The target is the antitoxin SocA-like Panacea domain-containing protein from Gammaproteobacteria.

Target sequence: MHINQAGDYIILKLTEAFDEFNHLKLHKLLYYAQAWYLAFYGKKLFAEDFQAWIHGPINRTLYDRFVSTKSLYSDIERDDISPEFELNALSVQNRNHLDTILETDAKFSGVQLEEMTHKETPWIEARKGYRSSQRCEEPINAVVMREYYAARLKVNNDK

Starting minibinder: NLEEALRVVVEIIERTLPKIRRRFPNARVDVYVYLERRDGGRYIGVNFIVDDGDDDYVLRYFVDVDKVEVEEDLQNYLDDFR

Every structure and every effect on binding described here comes from computation rather than experiment.

How does a mutant carrying R60N and Q75K compare with its parent, the starting design? Binder Arg60 lies against target Val111 and forms a salt bridge with Glu114, while binder Gln75 only grazes target Glu114, Glu115 and His118. The mutant is predicted to underperform badly, so the parent stays. No reliable bound structure emerges. Losing the arginine's contacts is the likelier cause, although the two mutations are not tested separately.

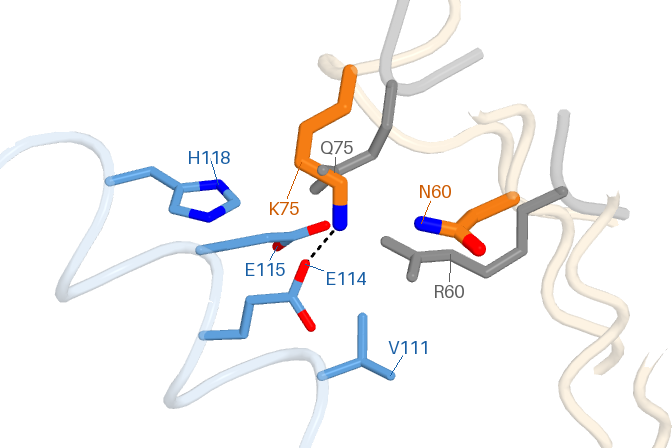
R60N and Q75K, with old side chains in gray, new ones in orange, and target Val111, Glu114, Glu115 and His118 in blue. Dashes in these pictures mark polar contacts in a single prediction; some don't hold up in repeat predictions, and the text doesn't count them.

Do I49V and D73S strengthen or weaken the complex? Binder Ile49 just reaches target His55 and Tyr73, and binder Asp73 sits near the similarly charged target Glu115. They weaken it in the prediction and are dropped. Serine removes the charge repulsion, but valine has no consistent contact with the target, so shortening position 49 may cost more than the serine recovers.

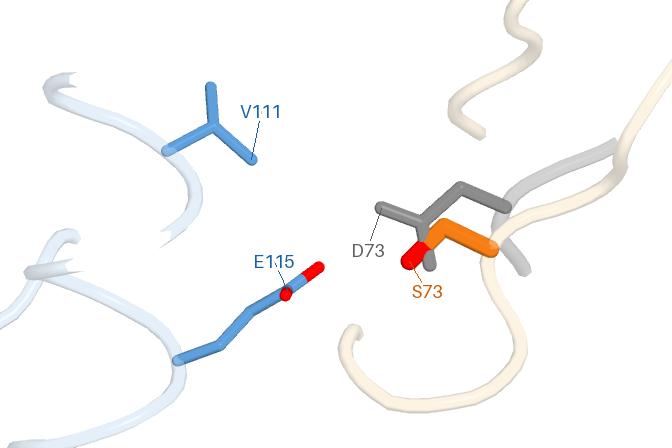
D73S beside target Val111 and Glu115.

Would D54F be a step backward or forward? Asp54, in a binder loop, shares a backbone hydrogen bond with target Arg135. A step backward: modelled binding worsens. Phenylalanine merely brushes that arginine, and hydrogen bonds from binder Gly53 and Asp55 to the same target loop disappear. The bulky ring probably unsettles the local backbone, outweighing new bonds to target Gln112 and His118.

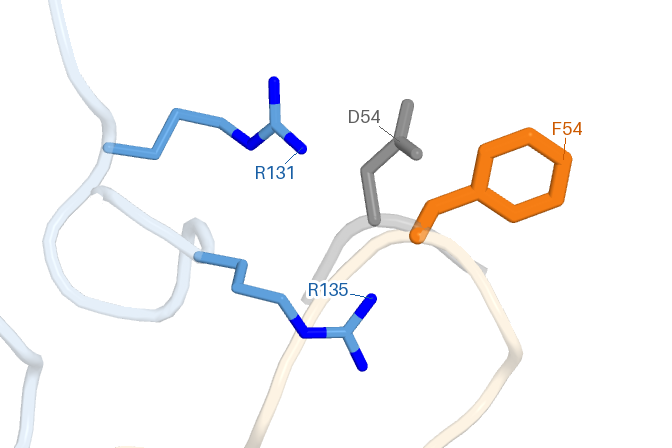
D54F with target Arg131 and Arg135.

Does binding rise or fall after D55G? Asp55, on the binder's third strand, pairs with the charge of target Arg131 and hydrogen-bonds to Ser133 and the backbone of Gln134. Predicted binding falls steeply, and the binder can no longer be placed with confidence. Glycine removes the carboxylate and makes the chain more flexible, which plausibly releases an important anchor.

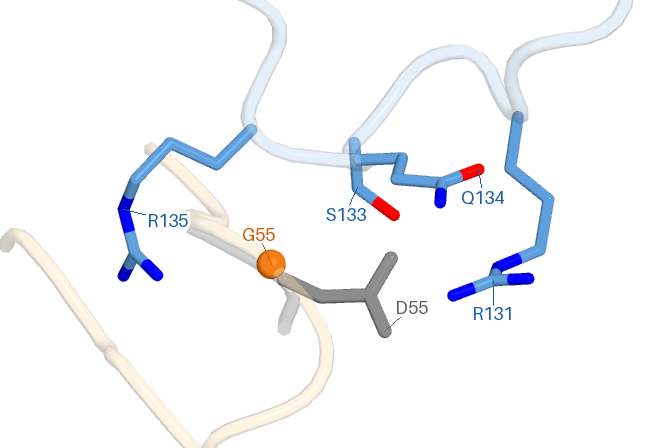
D55G laid onto the parent's pose, with target Arg131, Ser133, Gln134 and Arg135.

What verdict would you give I49E with G53L? Ile49, on the binder's second strand, lightly touches target His55 and Tyr73, while binder Gly53 bonds to target Arg135 through its backbone. Favourable: computed binding goes up, and this mutant becomes the parent. Glu49 now rests against both target rings and hydrogen-bonds to them, and Leu53 preserves the backbone bond. Binder Arg60 also gains a bond to target Tyr73. A carboxylate suits these polar rings, so glutamate looks like the main contributor, though leucine may share the credit.

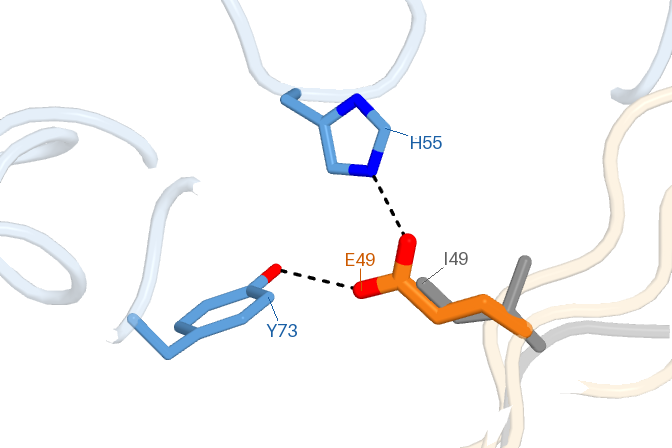
I49E with target His55 and Tyr73.

How do L35K and G45A fare against this new parent? Neither Leu35, on the binder's first strand, nor Gly45, on its second, makes lasting contact with the target. The mutant probably outperforms the parent, by the prediction, and both mutations carry forward. Lys35 forms a salt bridge with target Glu20, although binder Phe62 loses touch with target Val111. Ala45 still has no regular partner, but alanine may steady a strand better than glycine. Either mutation could account for the gain.

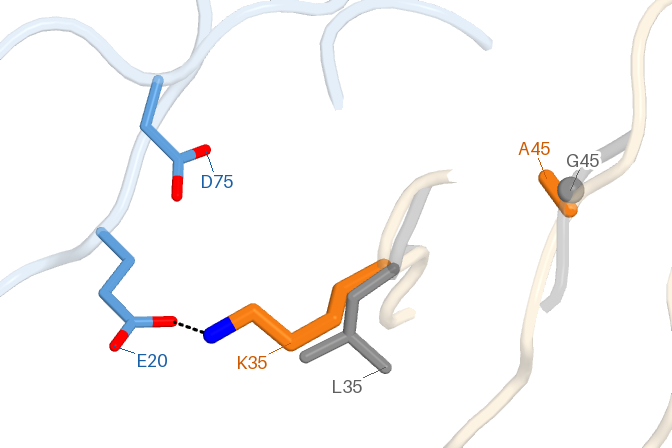
L35K and G45A with target Glu20 and Asp75.

Does N47A make the complex stronger or weaker? Asn47, on the binder's second strand, hydrogen-bonds to target Tyr73. The modelled complex is stronger, and this mutant takes over as parent. Alanine sits against the tyrosine, binder Arg60 now leans on it too, and binder Phe62 returns to target Val111. With Glu49 and Arg60 of the binder already supplying hydrogen bonds, a small nonpolar neighbour may let the ring settle more snugly.

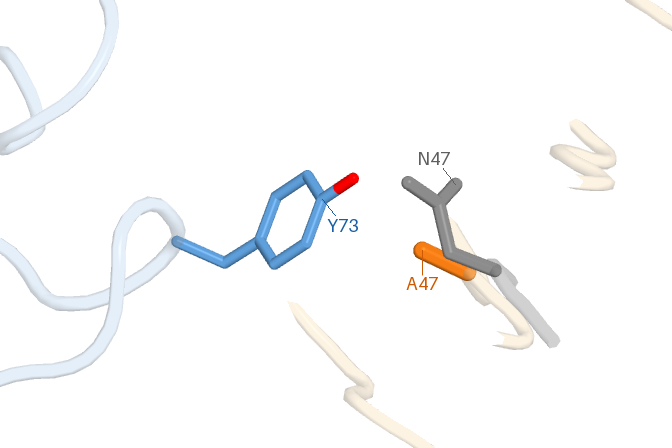
N47A next to target Tyr73.

Would E49D move the binder forward or back? Its Glu49 both presses on and hydrogen-bonds to target His55 and Tyr73. Back: binding is expected to worsen, so glutamate stays. Aspartate retains the hydrogen bonds but loses the packing. Since the charge is unchanged, glutamate's extra methylene seems to provide the reach for close contact.

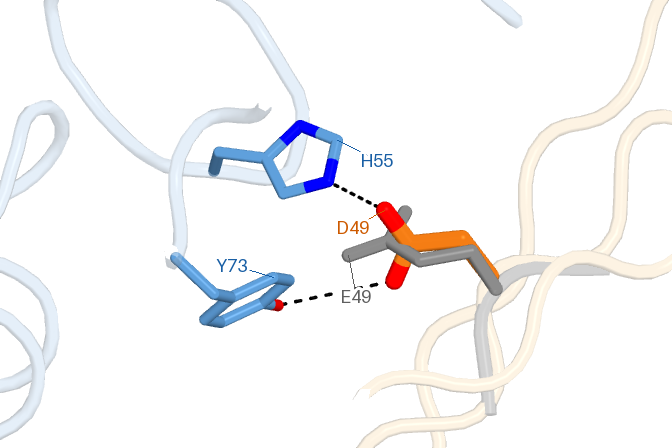
E49D with target His55 and Tyr73.

Does binding go up after Y34F and R37K? On the binder's first strand, Tyr34 lies against target Tyr73, and Arg37 now only skims target Ser109. No, predicted binding stays about flat, and the parent is retained. Phe34 keeps the tyrosine contact and adds target Val111, Lys37 remains peripheral, and binder Asp39 loses a hydrogen bond to target Gln112. The hydroxyl at position 34 appears dispensable, although small gains and losses could be cancelling.

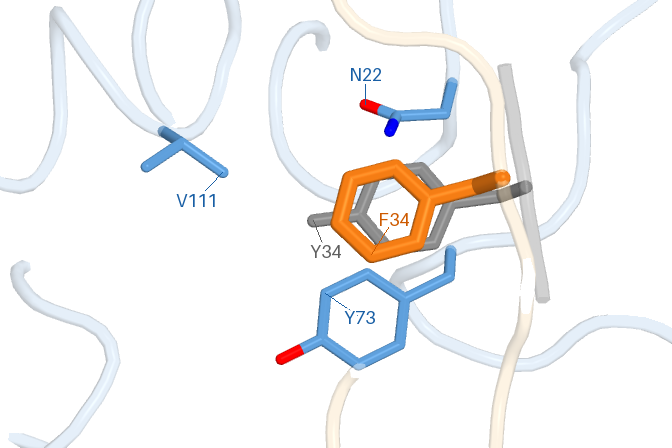
Y34F with target Asn22, Tyr73 and Val111.

What is your verdict on D56F? Binder Asp56 touches target Ile54, forms a salt bridge with Arg135 and bonds backbone to backbone with Ser133. Unfavourable: computed binding goes down. Phenylalanine keeps that backbone bond and contacts target Ile54, His55 and Arg135, but the salt bridge is gone, as are the bonds from binder Leu53 and Asp54 to the arginine. The aspartate may hold that arginine in position for its neighbours.

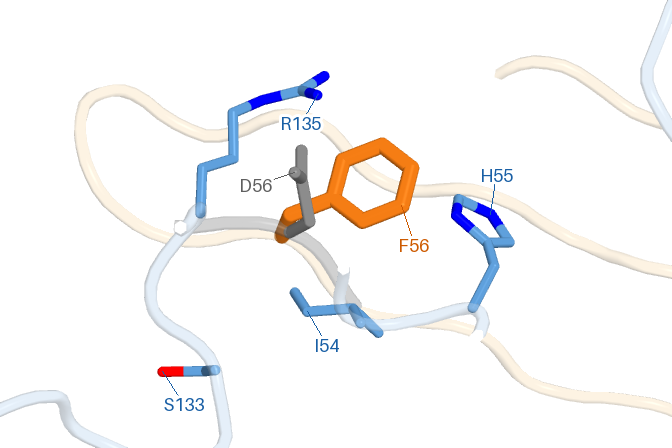
D56F among target Ile54, His55, Ser133 and Arg135.

How does a mutant with Y34V and V58Y measure up? Binder Tyr34 rests on target Tyr73, and binder Val58, on the third strand, rests on target His55. It is predicted to underperform the parent. Tyr58 extends its contact to target Ile54, but Val34 hardly reaches the target tyrosine. Since phenylalanine seems tolerated at 34, losing the ring is a reasonable explanation, though the added bulk at 58 may also hurt.

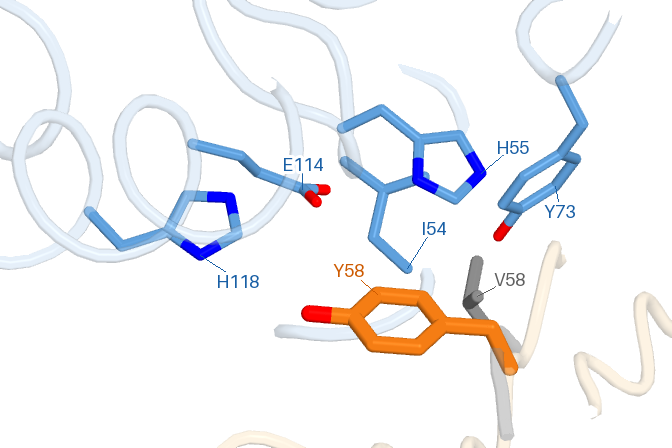
V58Y with nearby target residues, including Ile54, His55 and Tyr73.

Does E36N tighten or loosen the complex? Glu36, on the binder's first strand, lies against target Ser109 and hydrogen-bonds to it. The prediction is a much looser complex, with no trustworthy bound arrangement to inspect. Asparagine is shorter and uncharged, so it may fail to reproduce the bond, though that contact alone hardly explains so large a loss.

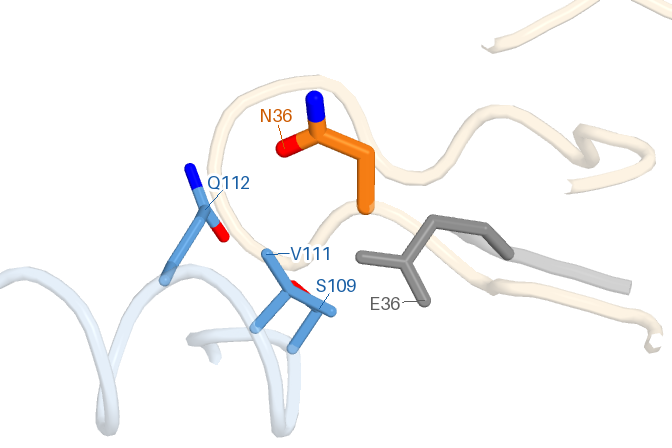
E36N laid onto the parent's pose, with target Ser109, Val111 and Gln112.

Would Y32I with Y57W be a retreat or an advance? Binder Tyr32 spans target Ser71 and Tyr73, while binder Tyr57 sits against target Ser133. A long retreat: modelled binding is far worse. Ile32 keeps the target tyrosine but loses Ser71, and Trp57 still meets Ser133. Isoleucine may cover too little surface, or tryptophan may fit poorly, but the contacts leave the size of the drop unexplained.

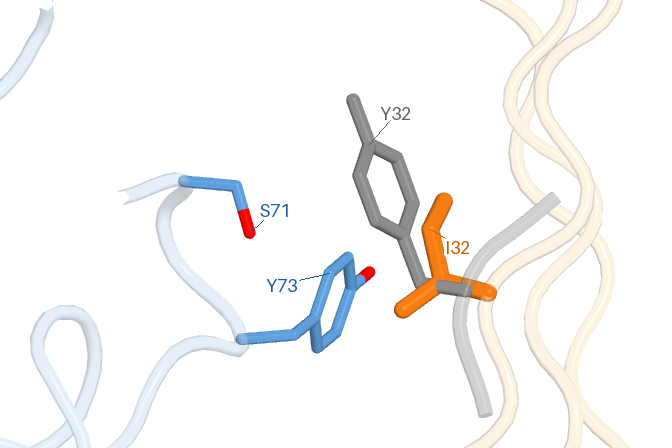
Y32I beside target Ser71 and Tyr73.

Does binding rise with R37K and D51S? Binder Arg37 has only glancing contact with target Ser109, whereas binder Asp51 forms a salt bridge with target Arg135. No, it is predicted to stay roughly level, and neither mutation is kept. Lys37 and Ser51 scarcely touch those partners, while binder Glu36 gains contact with target Val111. This salt bridge seems expendable, perhaps because binder Asp56 also pairs with the arginine.

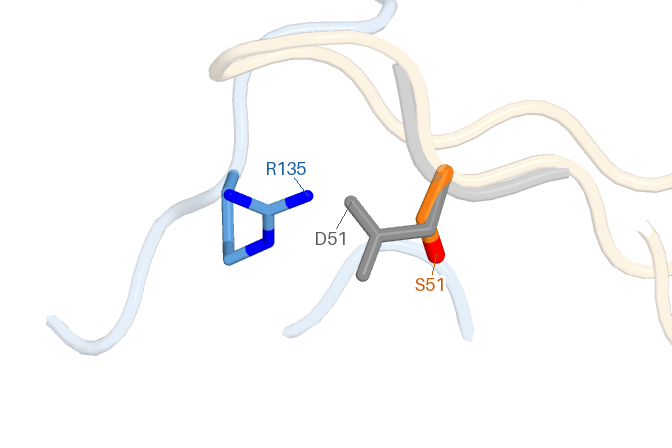
D51S next to target Arg135.

How would you judge Y32K? Tyr32, on the binder's first strand, lies across target Ser71 and Tyr73. Unfavourably: expected binding declines. Lysine, like isoleucine before it, reaches the target tyrosine but misses the serine. That shared loss suggests a broad aromatic ring covers this patch better than a branched or flexible side chain.

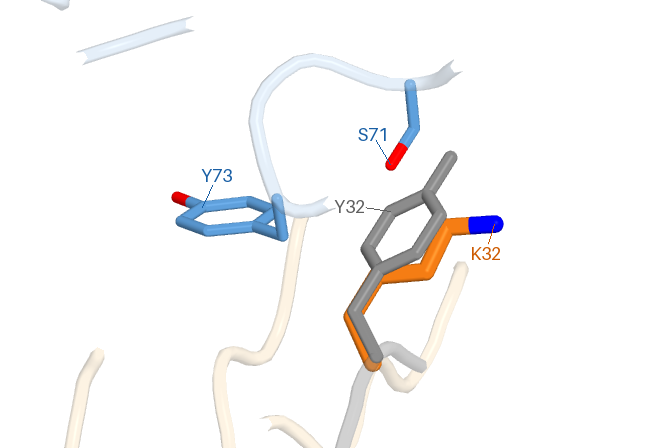
Y32K beside target Ser71 and Tyr73.

How do E36R and E49Q compare with the parent? Binder Glu36 hydrogen-bonds to target Ser109, and binder Glu49 to target His55 and Tyr73. The mutant is predicted to fall far short, and its position on the target is uncertain. One charge is reversed and the other removed. Given the result for E36N, losing Glu36 could be enough, so the effect of glutamine at 49 remains unknown.

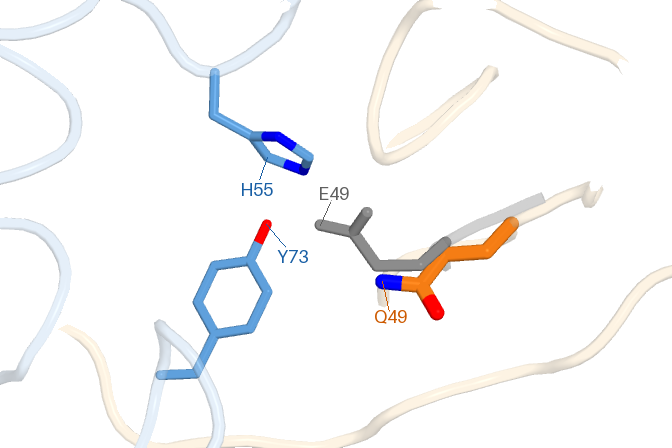
E49Q laid onto the parent's pose, with target His55 and Tyr73.

The best design overall carries L35K, G45A, N47A, I49E and G53L. It is predicted to bind far better than the starting design, with a confidently modelled interface.

Final sequence: NLEEALRVVVEIIERTLPKIRRRFPNARVDVYVYKERRDGGRYIAVAFEVDDLDDDYVLRYFVDVDKVEVEEDLQNYLDDFR

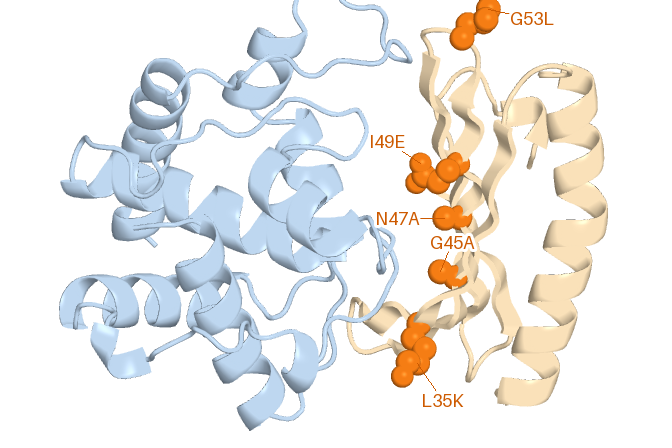
The final complex, with the target in pale blue, the binder in pale orange and the side chains that differ from the start as orange spheres.

What, then, does this target want from a binder? Around target His55, Ser71 and Tyr73, the predictions favour glutamate at binder position 49, a small alanine at 47, tyrosine at 32 and an aromatic ring at 34. Along the target loop from Arg131 to Arg135, they favour aspartates at binder positions 54, 55 and 56, combining backbone hydrogen bonds with salt bridges. Elsewhere on the binder, they favour Glu36 facing target Ser109, Arg60 reaching target Tyr73, Val111 and Glu114, and Lys35 beside target Glu20, although the evidence for 34, 35 and 60 comes from paired mutations.

Binder positions 37 and 51 appear more forgiving. The predictions argue against shortening Glu49, replacing Glu36, Asp55 or Arg60, giving up the rings at 32 and 34, or putting phenylalanine at 54 or 56, where it costs polar contacts with the target's positively charged loop.